The target is a STAS-like domain-containing protein from Gammaproteobacteria. Its binding site is largely helical, bordered by a strand and a loop, and the binder is a 124-residue nanobody.

Target sequence: MKIDVSELIGHTAVSRESGLKLKNILDDAIKNSVTVILDFGSVKIYASPFFNTSIAPYLGEMTIDELKIKMKFENLSTVGKSLLNQVIHNAIEFYAKEEKEQINLEDKVIKGVE

Starting nanobody: QVQLQESGGGLVQPGSSLRLSCAASGFTFDDYNMHWVRQAPGKGPEWVSSIYKDDGITNYATSVKGRFSISRDNPSKTLYLQMNSLRPEDSAVYYCARDEDDDSKNIPPTYGYRGQGTQVTVSS

Structure prediction before any mutation:
Amino acid sequence: MKIDVSELIGHTAVSRESGLKLKNILDDAIKNSVTVILDFGSVKIYASPFFNTSIAPYLGEMTIDELKIKMKFENLSTVGKSLLNQVIHNAIEFYAKEEKEQINLEDKVIKGVE
Amino acid sequence: QVQLQESGGGLVQPGSSLRLSCAASGFTFDDYNMHWVRQAPGKGPEWVSSIYKDDGITNYATSVKGRFSISRDNPSKTLYLQMNSLRPEDSAVYYCARDEDDDSKNIPPTYGYRGQGTQVTVSS
């Protein structure tokens, strides 16, 4: 399945609202397809809030390897690639910290100290 | 055949600086985004920094931002990582890596091509 991103959100991929619109479509698309292709060929402008709401949340639900199987990103500009790369790595770090904090809390309860 | 050779690692004290180099051959260096990744004992690979071919855009992991600086010299086909204010948690084998191919649709890159690595050890 191939999604023309500009047909969905226009030529600017900058806002939380545009990102949520894409995520709503992606939620359904990944259930119906092995791999979803996102075509950014007509997108001109990028900003992190778009990727923080459209893509980053999946890293709380799946590994990066699973994400790479489910989604392909075509025709991203160099700016788009760099922003998406940064957003993905920040999200991986963020969710790893949440997991560590949960394990630390469970460990303290078992020891009966806090 | 793609070859990447890292150098410049060593044993240093906390607060020290090191400059890593990566010599590239067997491909058109200018056409590829390049990356540094590191791996500490018992951990998986950790992305450190990227430099992009067209605009020279650079990215950094939050743990190294403000301390590390990635650069490239296309005429000499060399990638660099300047590491300042080194901390014990920076100890790892550092690898330079090339994107697997120009048509890759994967983000982040798969890091299919990397060198043997250079060891950085920061201890008092």

All structures and outcomes here are predicted, and none is measured. Residues are numbered sequentially along each chain, without an antibody scheme. Each candidate carries one mutation in the baseline, the best binder up to that point.

## Candidate 1

Asparagine goes in place of Ile107, a CDR3 residue resting against target Phe73, Lys81, Leu84 and Ile88. The mutation is likely a major setback. No reliable pose emerges, plausibly because an amide suits this mostly hydrophobic patch poorly.

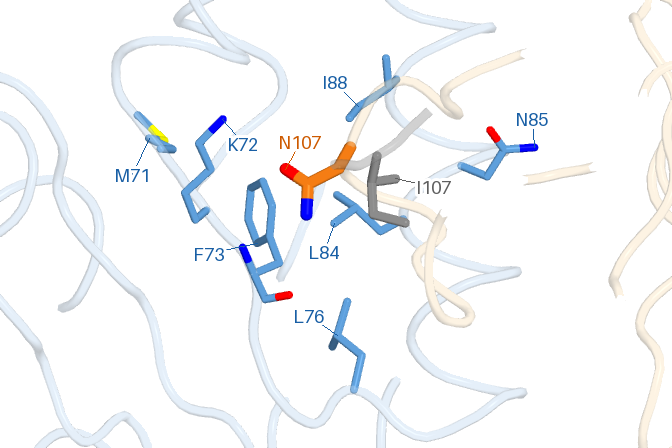
Asparagine (orange) in place of Ile107 (gray), overlaid on the baseline pose, with target residues including Phe73, Leu84 and Ile88 in blue. Each close-up shows one of several predicted models, with close polar atoms joined by dashes; the text goes by what most predictions agree on, which may be fewer bonds.

## Candidate 2

In CDR2, Tyr52 lies against target Thr78, Lys81 and Ser82 and hydrogen-bonds to Asn85. Lysine in its place may render the binder less potent than the baseline. Its placement is uncertain; losing the ring and bringing positive charge near target Lys81 could both hurt.

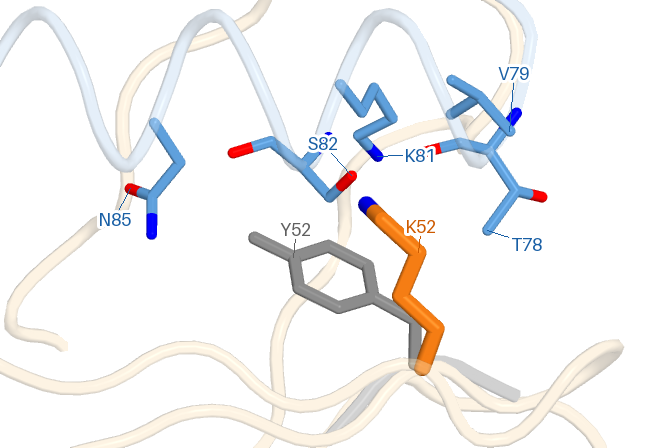
Lysine in place of Tyr52, overlaid on the baseline pose beside target Thr78, Lys81, Ser82 and Asn85.

## Candidate 3

Serine stands in place of Pro108, which in CDR3 contacts target Ile64, Lys68, Ile88 and His89 and makes a backbone hydrogen bond to Lys68. The variant is predicted to perform worse than the baseline. Its contacts are unresolved, but small, polar serine probably covers the target isoleucines poorly.

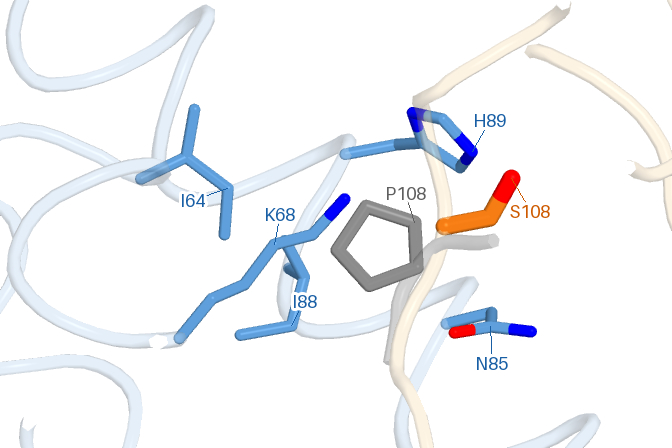
Serine in place of Pro108, with target Ile64, Lys68, Ile88 and His89.

## Candidate 4

The backbone of CDR3 Pro109 hydrogen-bonds to target Lys68. With serine in place of Pro109, the modelled binder appears to underperform the baseline badly. It finds no dependable pose, suggesting that proline's rigidity helps shape the loop.

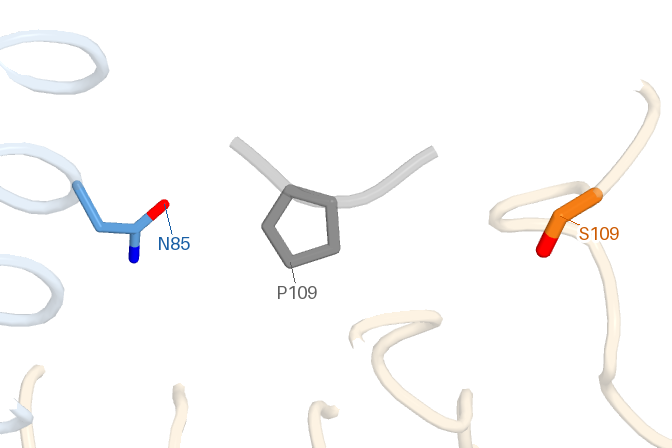
Serine in place of Pro109, overlaid on the baseline pose near target Asn85.

## Candidate 5

Threonine goes in place of Ile57, a CDR2 residue touching target Thr78 and Val79. This is predicted to make the nanobody bind worse. The new geometry is uncertain, though threonine presumably offers the target valine too little nonpolar surface.

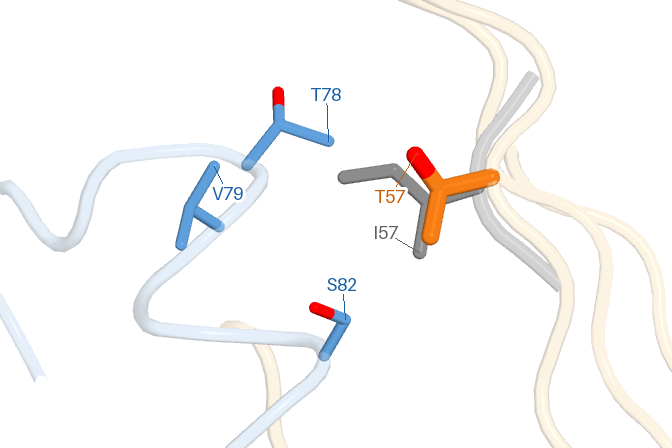
Threonine in place of Ile57, overlaid on the baseline pose by target Thr78, Val79 and Ser82.

## Candidate 6

Asparagine in place of Pro108 alters the residue facing target Ile64, Lys68, Ile88 and His89. Computed binding is much weaker. No convincing complex results, perhaps because burying an amide against isoleucines is costly.

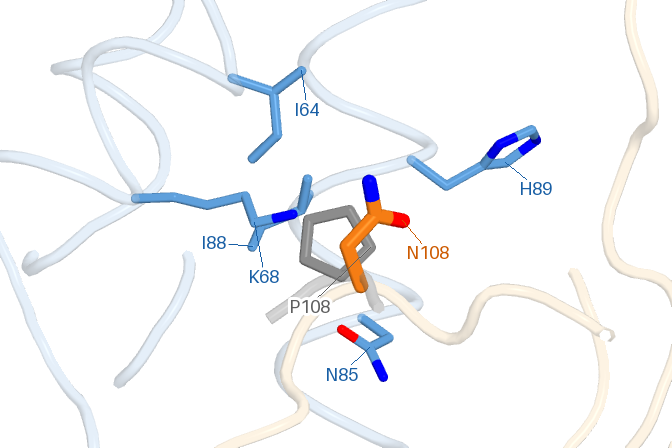
Asparagine in place of Pro108, with target Ile64, Lys68, Ile88 and His89.

## Candidate 7

Arginine stands in place of Ile57, the binder's contact with target Thr78 and Val79. This is likely a severe setback. The pose is unresolved; a long, charged side chain seems ill suited to a compact nonpolar contact.

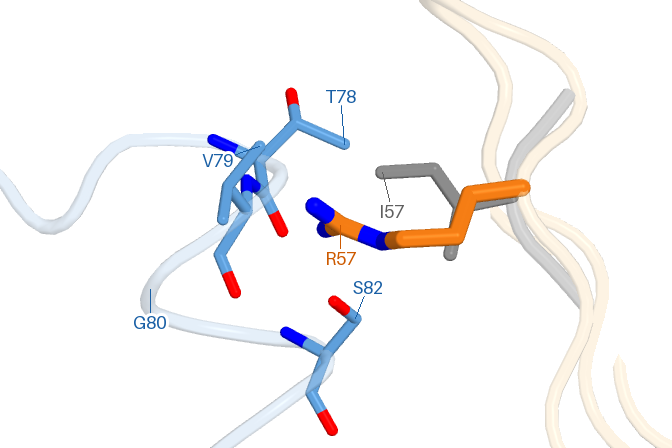
Arginine in place of Ile57, overlaid on the baseline pose by target Thr78, Val79 and Ser82.

## Candidate 8

Glutamine goes in place of Pro108, which sits against target Ile64, Lys68, Ile88 and His89. By prediction, it renders the binder far less potent. No trustworthy pose appears, and glutamine's reach probably cannot offset its polarity.

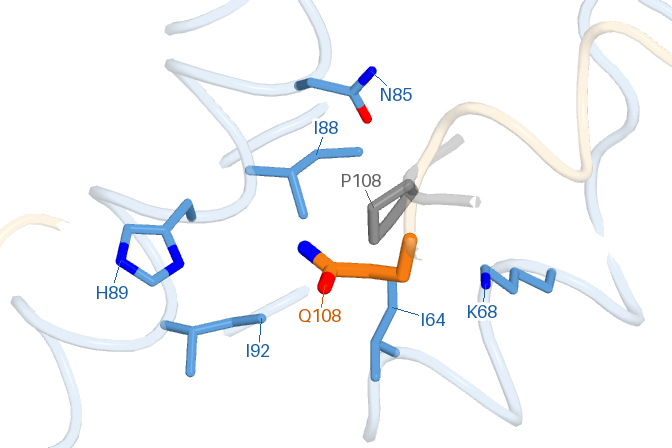
Glutamine in place of Pro108, with target Ile64, Ile88, His89 and Ile92.

## Candidate 9

Ser50 of CDR2 only grazes target Asn85. The variant with asparagine in its place is expected to perform far worse than the baseline. Its contacts cannot be assigned, though there may be little room for a larger residue.

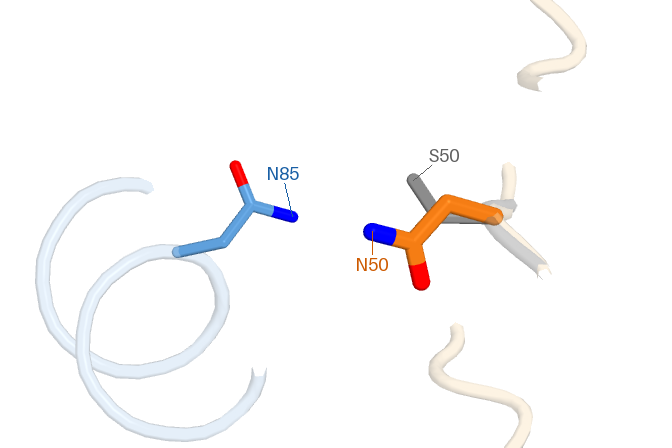
Asparagine in place of Ser50, overlaid on the baseline pose near target Asn85.

## Candidate 10

Aspartate stands in place of Pro109, whose backbone bonds to target Lys68. The modelled binder appears to fall far short of the baseline. As with serine, no reliable pose forms, again suggesting that the loop needs proline's constraint.

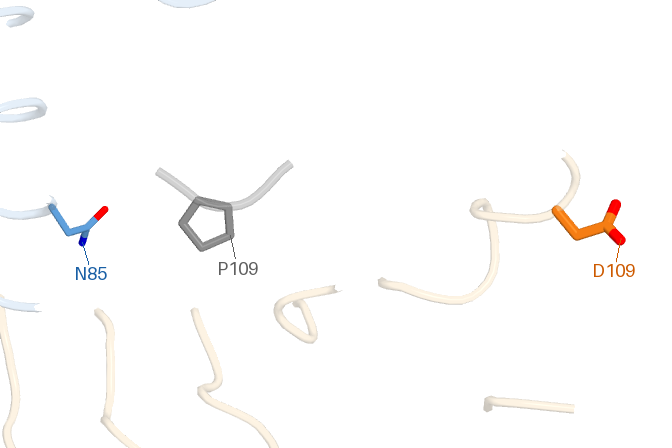
Aspartate in place of Pro109, overlaid on the baseline pose near target Asn85.

## Candidate 11

Aspartate goes in place of Asn33, a CDR1 residue that just brushes target Lys81. This is predicted to make the nanobody bind better, and it enters the baseline. Asp33 holds no persistent target contact in this model, so attraction to the lysine's positive charge is only a possible explanation.

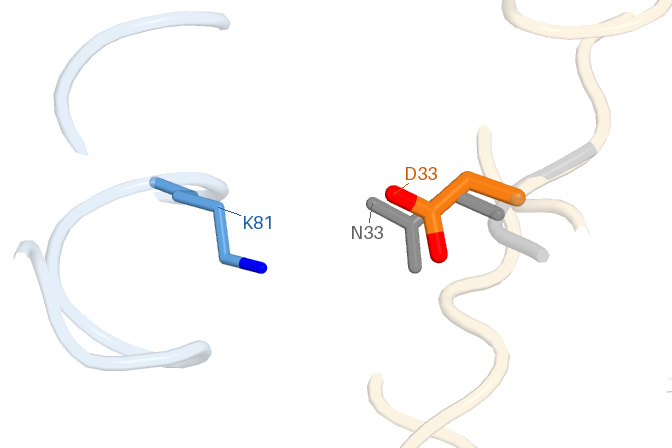
Aspartate in place of Asn33, with target Lys81.

## Candidate 12

Tryptophan stands in place of Thr110, a CDR3 residue in marginal contact with target Lys68. Computed binding is far weaker. The complex is poorly defined, possibly because the bulky indole crowds the loop against the target.

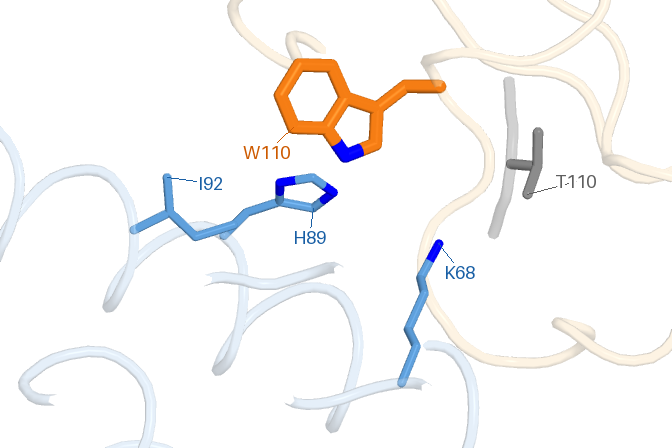
Tryptophan in place of Thr110, overlaid on the baseline pose by target Lys68, His89 and Ile92.

## Candidate 13

Asp102 of CDR3 has no lasting contact with the target. Proline in its place is likely an improvement, and is carried forward. Pro102 makes no stable contact either, while binder Lys53 approaches the like-charged target Lys81 and binder Pro108 loses its packing against target Lys68. These changes do not explain the gain; a stiffer loop might.

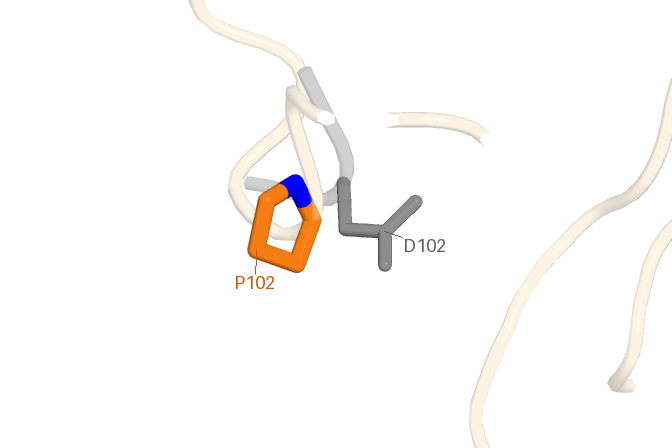
Proline in place of Asp102, with no target residue near enough to draw.

## Candidate 14

Binder Pro108 now touches target Ile64, Ile88 and His89, with its backbone bonded to Lys68. Leucine in its place is predicted to render the binder more potent, and joins the baseline.

Leu108 lies against all these residues, though the backbone bond is gone. Binder Asp99 gains a salt bridge to target Lys81, which is no longer close to binder Lys53. Binder Ile107 trades target Lys81 and Asn85 for Leu67 and Lys68. Given the results for serine, asparagine and glutamine, added nonpolar bulk is the probable benefit.

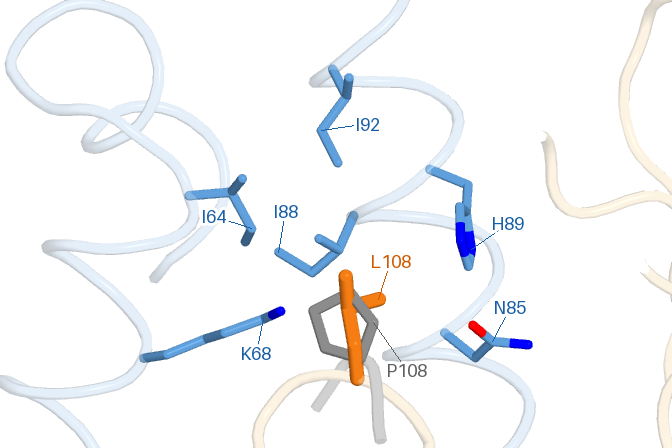
Leucine in place of Pro108, with target Ile64, Lys68, Ile88 and His89.

## Candidate 15

Glutamate goes in place of Asp33, which by now forms a salt bridge with target Lys81. The variant is predicted to perform far worse than the baseline. Glu33 keeps the bridge, so the contacts leave the loss unexplained, although the longer side chain may fit with strain.

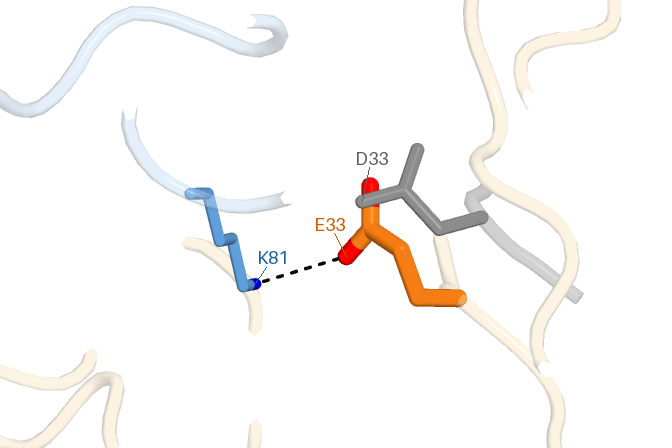
Glutamate in place of Asp33, with target Lys81.

## Candidate 16

Leucine stands in place of Tyr52, the partner of target Thr78, Lys81, Ser82 and Asn85. The modelled binder appears to trail the baseline by a wide margin, without a settled pose. Like lysine, leucine lacks the flat ring and hydroxyl that this surface probably favors.

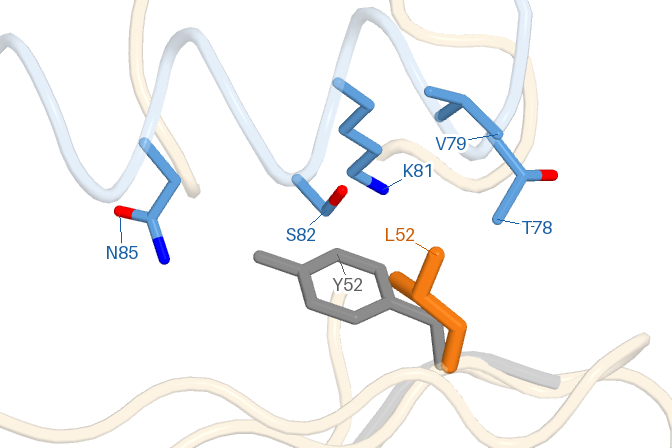
Leucine in place of Tyr52, overlaid on the baseline pose beside target Thr78, Lys81, Ser82 and Asn85.

## Candidate 17

In CDR3, Lys105 shares a main-chain hydrogen bond with target Phe73. Asparagine in its place is predicted to make the nanobody bind much worse. Asn105 rests on target Glu74 without that bond. Binder Ser104, Asn106 and Ile107 lose contact with target Lys81, Lys72 and Leu67, respectively, suggesting that the loop slips along the target strand.

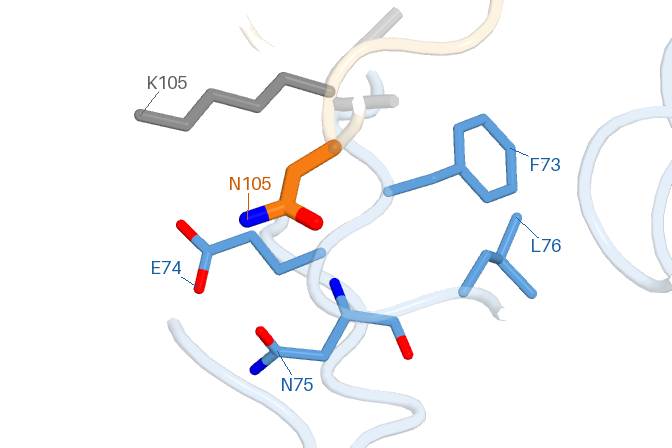
Asparagine in place of Lys105, with target Phe73, Glu74, Asn75 and Leu76.

## Candidate 18

Tyrosine goes in place of Ile107, now nestled among target Leu67, Lys68, Phe73, Leu84 and Ile88. Computed binding is much weaker. Tyr107 meets target Phe73, Glu74, Leu76 and Lys81, while binder Leu108 picks up target Leu67, Phe73 and Leu84. Binder Lys105 and Asn106 lose their hydrogen bonds to the strand, and Ser104 leaves target Lys81. The ring seems too large for the isoleucine's pocket, displacing the loop.

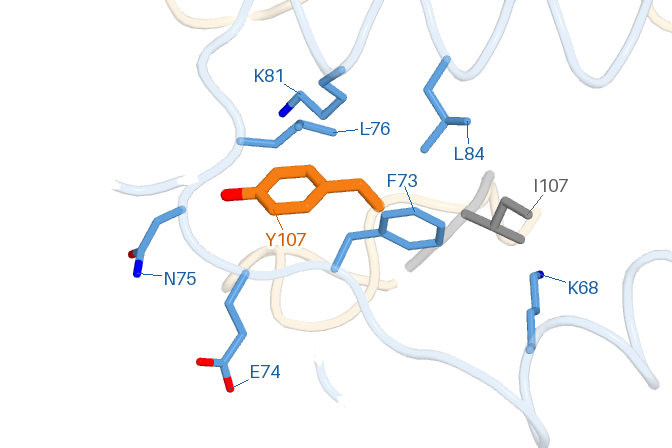
Tyrosine in place of Ile107, with target Phe73, Glu74, Leu76 and Lys81.

## Candidate 19

Tryptophan stands in place of Asp99, the CDR3 residue salt-bridged to target Lys81. This is likely a large setback. No credible pose remains, and both the lost charge and the added bulk could contribute.

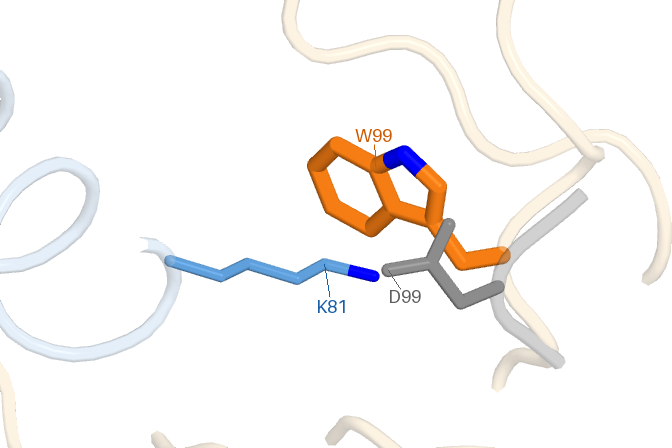
Tryptophan in place of Asp99, overlaid on the baseline pose near target Lys81.

## The final design

Candidate 14 is the best overall, combining aspartate in place of Asn33, proline in place of Asp102 and leucine in place of Pro108. It is predicted to be far better than the starting nanobody, with moderate confidence in the modelled interface.

Final sequence: QVQLQESGGGLVQPGSSLRLSCAASGFTFDDYDMHWVRQAPGKGPEWVSSIYKDDGITNYATSVKGRFSISRDNPSKTLYLQMNSLRPEDSAVYYCARDEDPDSKNILPTYGYRGQGTQVTVSS

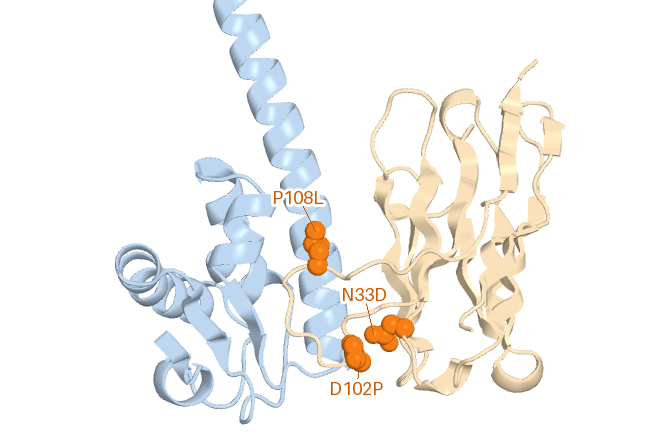
The final complex, with the target pale blue, the binder pale orange and the binder's Asp33, Pro102 and Leu108 side chains as orange spheres.

## What the predictions favor

The predictions favor aliphatic side chains in CDR3: isoleucine at 107 against target Leu67, Phe73, Leu84 and Ile88, and leucine at 108 against target Ile64, Ile88 and His89. Binder Lys105 and Asn106 hydrogen-bond to the adjoining strand, while prolines at 102 and 109 may steady the loop.

Around target Lys81, the preferred design has aspartates at binder positions 33 and 99, and glutamate is no substitute at 33. CDR2 fares best with tyrosine at 52 bonding to target Asn85, nonpolar isoleucine at 57 against target Val79, and a small serine at 50. Binder Trp47, Asp54, Asn59, Tyr60 and Thr62 also contact the target, but alternatives there are untested.

The predictions argue against polar side chains at binder positions 57, 107 and 108, large aromatic rings at 99, 107 and 110, and giving up Tyr52, Lys105 or Pro109.